# Nanobody substitutions against rat glutathione S-transferase alpha-5

The binder covers a mostly helical surface on the C-terminal domain of rat glutathione S-transferase alpha-5, where exposed leucines and tyrosines lie beside charged residues and a terminal loop. It is a nanobody of 117 residues, and both chains are numbered sequentially, without an antibody scheme.

Target sequence: DMKERALIDMYAEGVADLELMVLYYPYMPPGEKEASLAKIKDKARNRYFPAYEKVLKSHGQDYLVGNKLSRADVSLVELLYHVEEMDPGIVDNFPLLKALRTRVSNLPTVKKFLQPGSQRKPF

Starting binder: EVQLVESGGGLVQPGRSLTLSCAASGFTFIIAFTGWYRQAPGKQRELVAAIYRSATIPADSVKGRFTISRDNAKNSIYLQMNSLRPEDTALYYCAAADYGGRDFQYWGQGTQVTVSS

At the start, the binder's Phe33, Leu47, Tyr52 and Ile57 cover a hydrophobic patch built around target Leu20, Leu23, Tyr24 and Tyr27, while its Arg102 reaches target His82 and Glu85. All structures and shifts in binding here come from computation, not experiment. Each step modifies the incumbent, the best design so far, and is compared with it.

Step 1. Changing isoleucine 57 to leucine in CDR2 lowers predicted affinity. Ile57 rests against target Leu20, Met21 and Tyr24, whereas leucine misses Met21. The binder also loses the Ala59 backbone hydrogen bond to target Tyr24 and the Asp60 contact with target Glu32, suggesting that the altered branching unsettles nearby residues in this background.

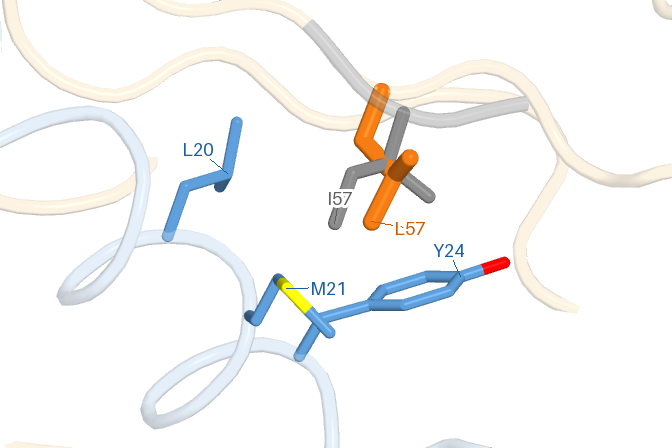
Isoleucine 57 to leucine, with the old side chain gray, the new one orange, and target Leu20, Met21 and Tyr24 blue. The close-ups each come from a single predicted structure, whose polar contacts are dashed; the text counts only contacts that most of the models share.

Step 2. Two CDR3 substitutions, glycine 100 to asparagine and aspartate 103 to leucine, are together expected to hurt. Leu103 sits more closely against target Tyr27 than aspartate does, but position 100 gives up its backbone hydrogen bond with target Arg120. The bond from binder Ala59 to target Tyr24 also goes, and these losses may outweigh the added packing.

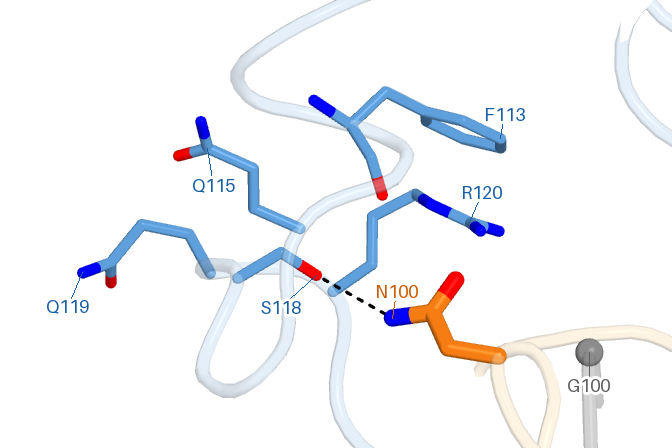
Glycine 100 to asparagine, with target Phe113, Gln119 and Arg120.

Step 3. With alanine 59 to valine in CDR2, the design scores far below the incumbent. Ala59 makes a backbone hydrogen bond to target Tyr24, but the variant cannot be placed reliably on the target. Branching so near the backbone may crowd this spot.

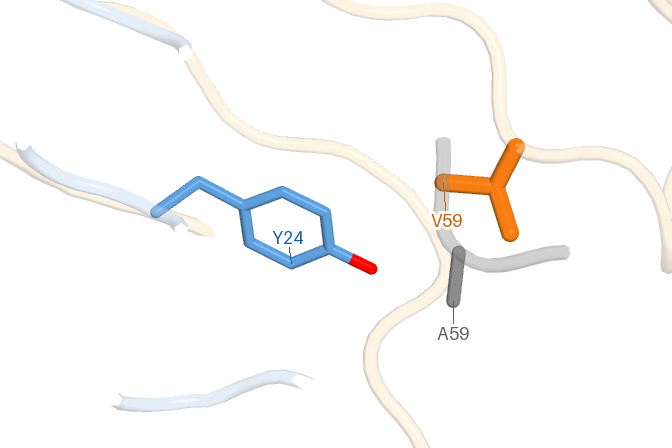
Alanine 59 to valine, beside target Tyr24.

Step 4. Alanine 50 to glutamate in CDR2 and phenylalanine 104 to valine in CDR3 send predicted affinity sharply down. The original residues lie against target Tyr24 and Tyr27, respectively, and the variant has no dependable binding geometry. A charge at the hydrophobic patch, the loss of an aromatic ring, or both could be responsible.

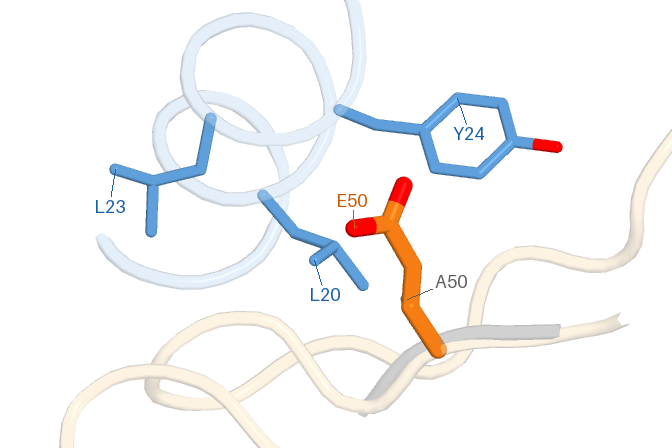
Alanine 50 to glutamate, laid onto the earlier design's pose, with target Leu20, Leu23 and Tyr24.

Step 5. Alanine 59 to leucine scores below the incumbent. The binder shifts, and position 59 trades its hydrogen bond to target Tyr24 for contact with Tyr27. Binder Tyr99 now reaches target Val74 and Phe113, but binder Phe33 leaves target Leu20 and Tyr27. The larger side chain seems to fit only at the expense of central packing.

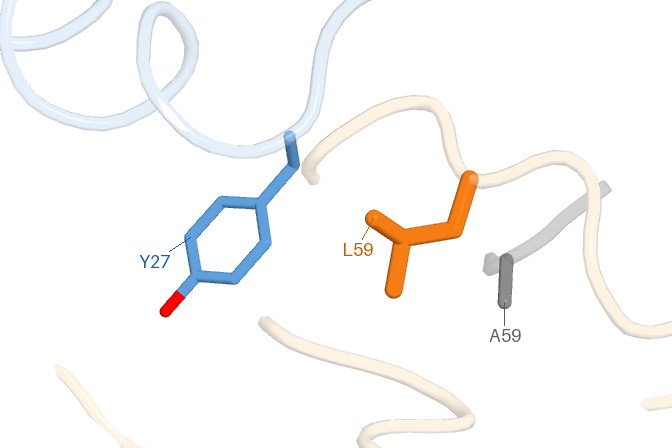
Alanine 59 to leucine near target Tyr27, with the old binder laid onto the new pose.

Step 6. Alanine 59 to isoleucine is also expected to hurt. Ile59 leans on target Tyr24 without the backbone hydrogen bond, and the binder again moves. Its framework Tyr37 gains a hydrogen bond to target Tyr27, while its Phe33 loses target Leu20 and Tyr27. All three replacements point to limited room at position 59.

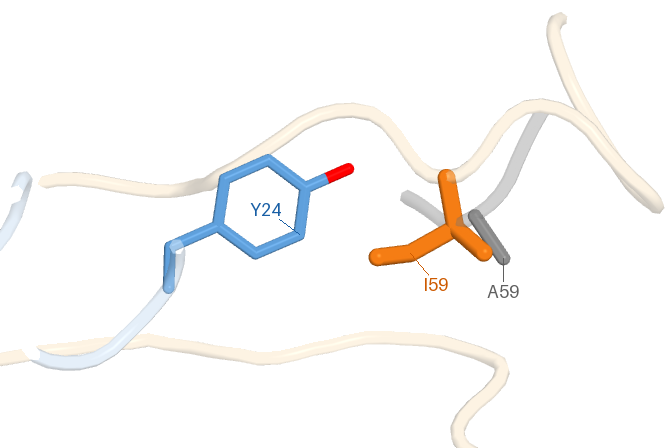
Alanine 59 to isoleucine near target Tyr24, with the old binder laid onto the new pose.

Step 7. On changing aspartate 98 to glycine in CDR3, predicted affinity rises, and the variant becomes the incumbent. Neither residue holds a lasting contact with the target, and binder Ala59 loses its bond to target Tyr24, so the contacts do not explain the gain. Removing a charge or freeing the loop's backbone might act indirectly.

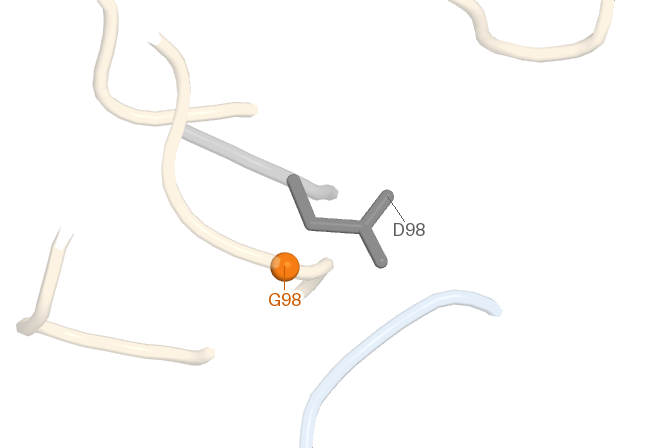
Aspartate 98 to glycine, with no target residue near enough to draw.

Step 8. Alanine 55 to tyrosine in CDR2, combined with arginine 102 to tyrosine in CDR3, scores far below the new incumbent. Ala55 fits against target Ala16 and Leu20, and Arg102 forms a salt bridge with target Glu85. No trustworthy complex emerges for the variant, which adds bulk at one site and removes a charge at the other.

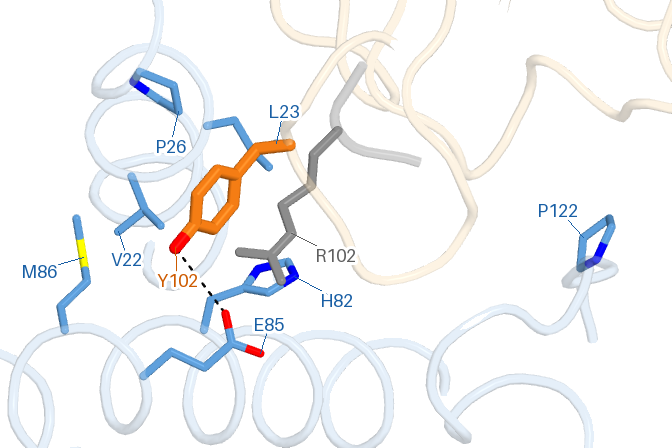
Arginine 102 to tyrosine, with target Leu23, His82 and Glu85.

Step 9. Glycine 101 to asparagine in CDR3 is expected to hurt severely. Gly101 only grazes target Leu23, and Asn101 comes just within reach of target Gln119. Such marginal contacts do not account for the drop; the loop may need a backbone shape that glycine adopts more easily.

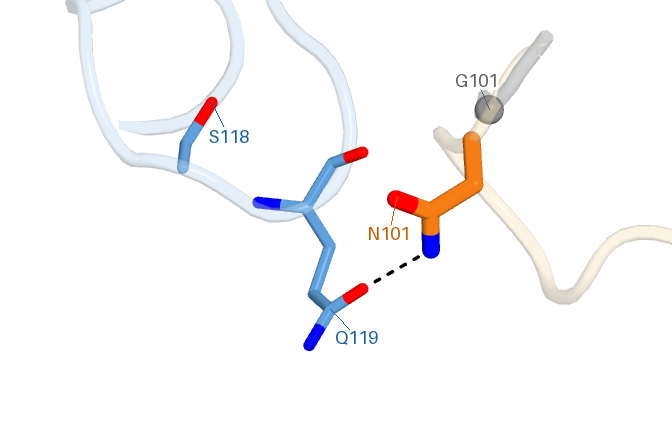
Glycine 101 to asparagine, near target Ser118 and Gln119.

Step 10. When arginine 102 to tyrosine is made alone, predicted affinity falls steeply. Tyrosine preserves the packing against target Leu23 and His82 and the backbone hydrogen bond to Tyr27, and adds a hydrogen bond to His82. Being neutral, it cannot form the salt bridge with target Glu85, which is the likeliest cause of the loss.

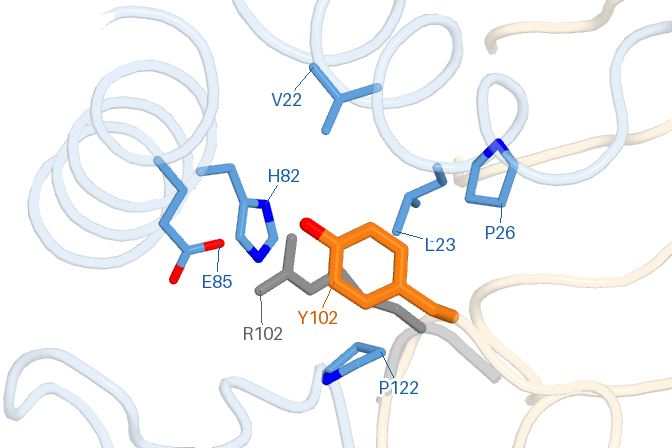
Arginine 102 to tyrosine, among target Leu23, Pro26, His82 and Glu85.

Step 11. Pairing tyrosine 99 to arginine with arginine 102 to lysine puts the score far below the incumbent's. Unlike Tyr99, which has no stable partner in the incumbent, Arg99 bonds backbone to backbone with target Lys121 and touches Phe123. Lys102 retains arginine's contacts, including the salt bridge. Although binder Ile57 loses target Met21, the contacts leave so large a drop unexplained.

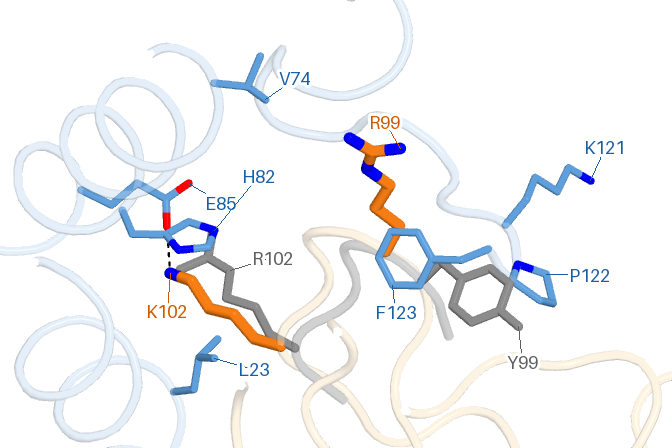
Tyrosine 99 to arginine and arginine 102 to lysine, with target His82, Glu85, Lys121 and Phe123.

Step 12. Phenylalanine 33 to tryptophan in CDR1, together with tyrosine 99 to asparagine, greatly lowers predicted affinity. Tryptophan meets target Leu20, Leu23 and Tyr27 just as phenylalanine does, and Asn99 merely brushes the target loop from Gln119 to Lys121. The larger ring may fit less well, but the contacts give no clear cause, and the two effects cannot be separated.

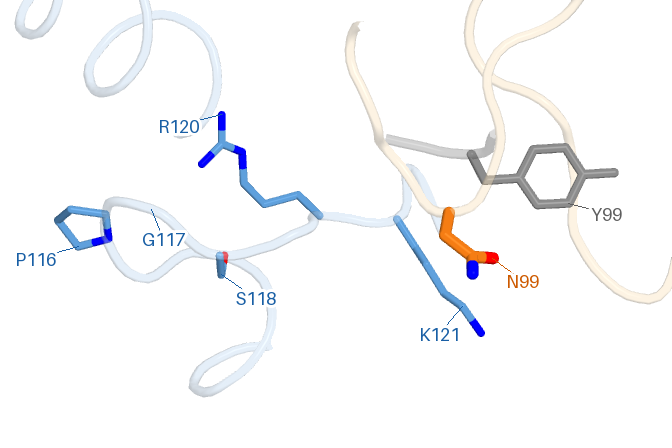
Tyrosine 99 to asparagine, near target Ser118, Arg120 and Lys121.

Step 13. Alanine 55 to valine and arginine 102 to leucine are jointly expected to hurt a great deal. The modelled placement is too uncertain to show new contacts. Leucine cannot replace arginine's charge pairing with target Glu85, and valine may also be too wide for the space beside target Ala16 and Leu20.

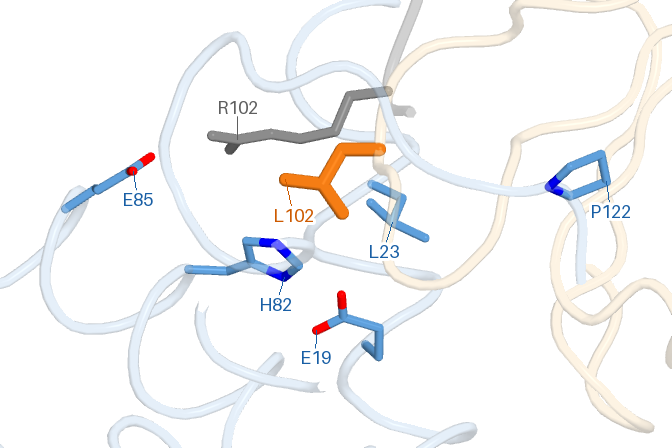
Arginine 102 to leucine, with target Glu19, Leu23, His82 and Glu85.

Step 14. The variant carrying proline 58 to isoleucine in CDR2 and phenylalanine 104 to tyrosine scores far below the incumbent. Pro58 lightly touches target Tyr24 and Phe104 lies against target Tyr27, but their replacements yield no convincing arrangement. Losing proline's backbone restraint could matter, as could adding a hydroxyl at an aromatic contact.

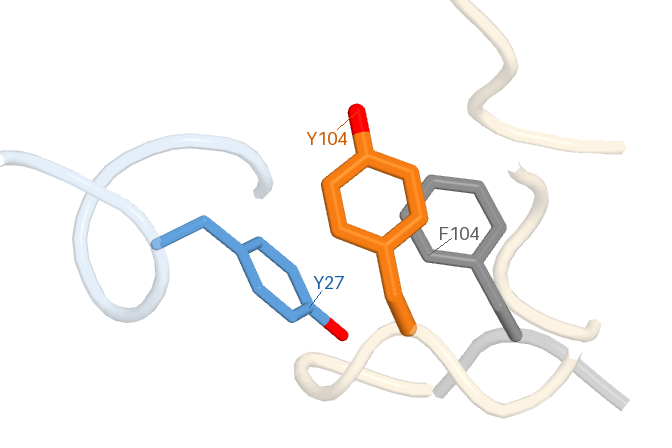
Phenylalanine 104 to tyrosine, beside target Tyr27.

Step 15. After tyrosine 52 to histidine in CDR2 and glycine 101 to serine, predicted affinity falls a long way. Tyr52 spans target Ala16, Glu19, Leu20 and Leu23; the smaller histidine loses Ala16 and Leu20 and hydrogen-bonds to target Glu78. The binder shifts, its Ser101 skimming target His82 and its Phe33 leaving target Tyr27. Poorer hydrophobic coverage is a plausible cause, although step 9 suggests that losing Gly101 could itself be costly.

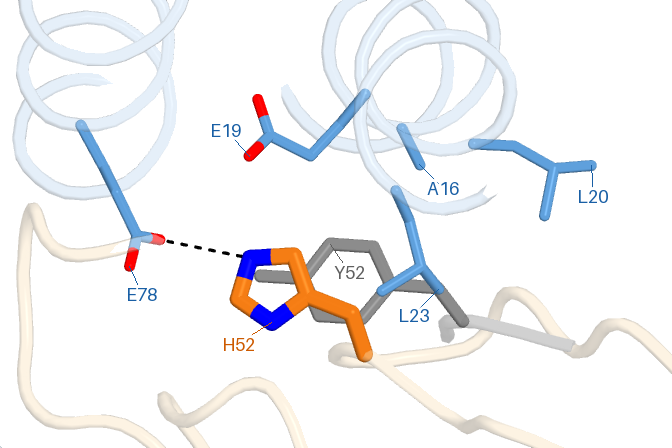
Tyrosine 52 to histidine, with target Ala16, Glu19, Leu20, Leu23 and Glu78.

Step 16. Isoleucine 31 to glycine in CDR1, with isoleucine 57 to leucine, scores above the incumbent, and both are carried forward alongside Gly98. Position 31 has no persistent contact before or after, while Leu57 this time keeps target Leu20, Met21 and Tyr24. Binder Leu47 and Ala59 gain backbone hydrogen bonds to target Tyr24, which may underlie the improvement. Leucine alone is unfavorable in step 1, so context may matter, but Gly31 is never tested separately.

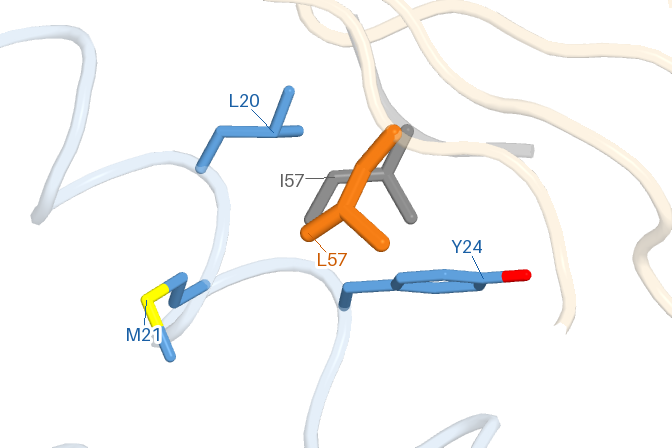
Isoleucine 57 to leucine, against target Leu20, Met21 and Tyr24.

Step 17. Alanine 50 to valine brings a large fall in predicted affinity. In this incumbent, Ala50 scarcely reaches target Leu20, whereas valine presses on both Leu20 and Tyr24. The backbone bonds from binder Leu47 and Ala59 to target Tyr24 disappear, as does the contact of binder Leu57 with target Met21. The added bulk appears to prop the surfaces apart.

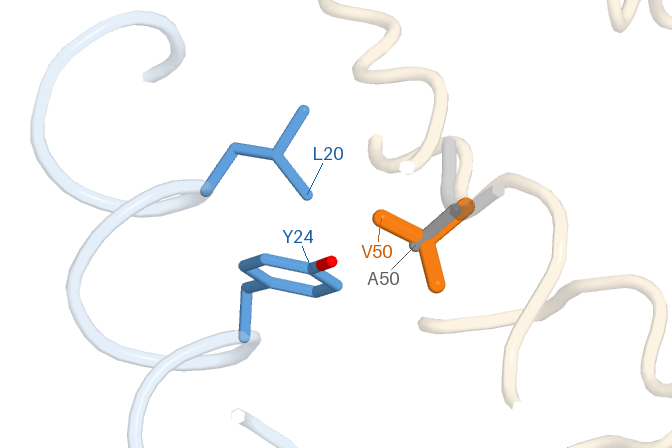
Alanine 50 to valine, with target Leu20 and Tyr24.

Step 18. Phenylalanine 33 to isoleucine plus alanine 55 to tyrosine is expected to hurt badly. Phe33 ordinarily bridges target Leu20, Leu23 and Tyr27, and the variant finds no well-defined position. Isoleucine may cover too little of that patch, or tyrosine may crowd target Ala16 and Leu20.

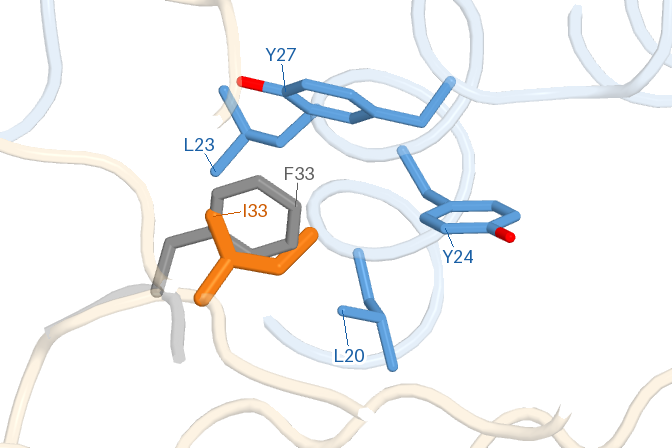
Phenylalanine 33 to isoleucine, with target Leu20, Leu23, Tyr24 and Tyr27.

Step 19. Arginine 102 to tyrosine, now in the design carrying Gly31 and Leu57, scores below the incumbent. Tyrosine keeps target Leu23, Tyr27 and His82 as partners and gains packing and a hydrogen bond at Glu78. It lacks the salt bridge to target Glu85 and the hydrogen bond to His82, and binder Phe104 loses its backbone bond to target Tyr27. The Glu78 contact may explain why the penalty is milder than in step 10.

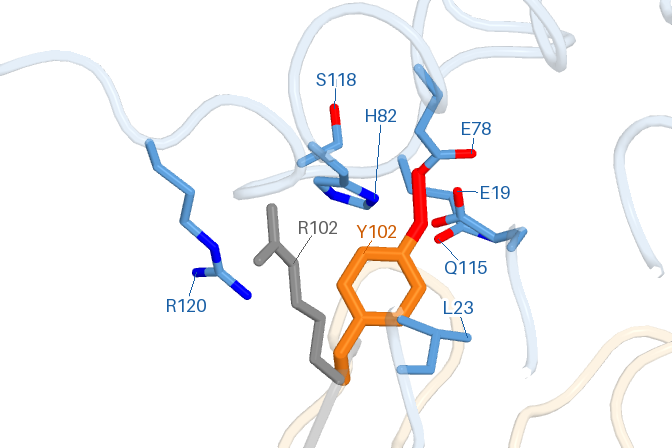
Arginine 102 to tyrosine, with target Glu19, Leu23, Glu78 and His82.

The best design overall comes from step 16 and combines isoleucine 31 to glycine, isoleucine 57 to leucine and aspartate 98 to glycine. It scores far above the start, and its interface is predicted with confidence.

Final binder: EVQLVESGGGLVQPGRSLTLSCAASGFTFIGAFTGWYRQAPGKQRELVAAIYRSATLPADSVKGRFTISRDNAKNSIYLQMNSLRPEDTALYYCAAAGYGGRDFQYWGQGTQVTVSS

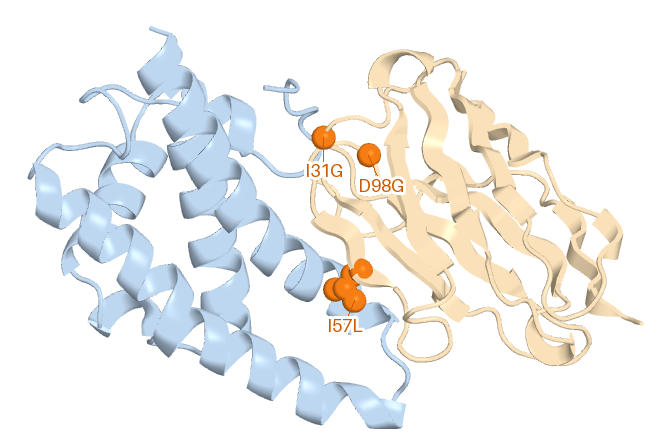
The final complex, with the target pale blue, the binder pale orange and the side chains that differ from the start as orange spheres.

The predictions favor a binder that covers target Leu20, Leu23, Tyr24 and Tyr27 with aromatic side chains at Phe33, Tyr52 and Phe104 and aliphatic ones at Leu47 and Leu57, supported by backbone hydrogen bonds to the two target tyrosines. The aromatic positions are changed only in pairs with other sites, so their individual preferences are less certain. At binder position 102 the preferred residue is arginine, whose long chain lies along target Leu23 and His82 while its charge meets Glu85.

Around these contacts, the predictions favor small binder residues: alanine at 50 and 59 and glycine at 98 and 101, with Gly31, Ala55 and Gly100 supported only by paired substitutions. The changes to avoid are extra bulk beside target Tyr24, replacement of the CDR3 glycines, and loss of the positive charge facing target Glu85, even where the new side chain makes contacts of its own.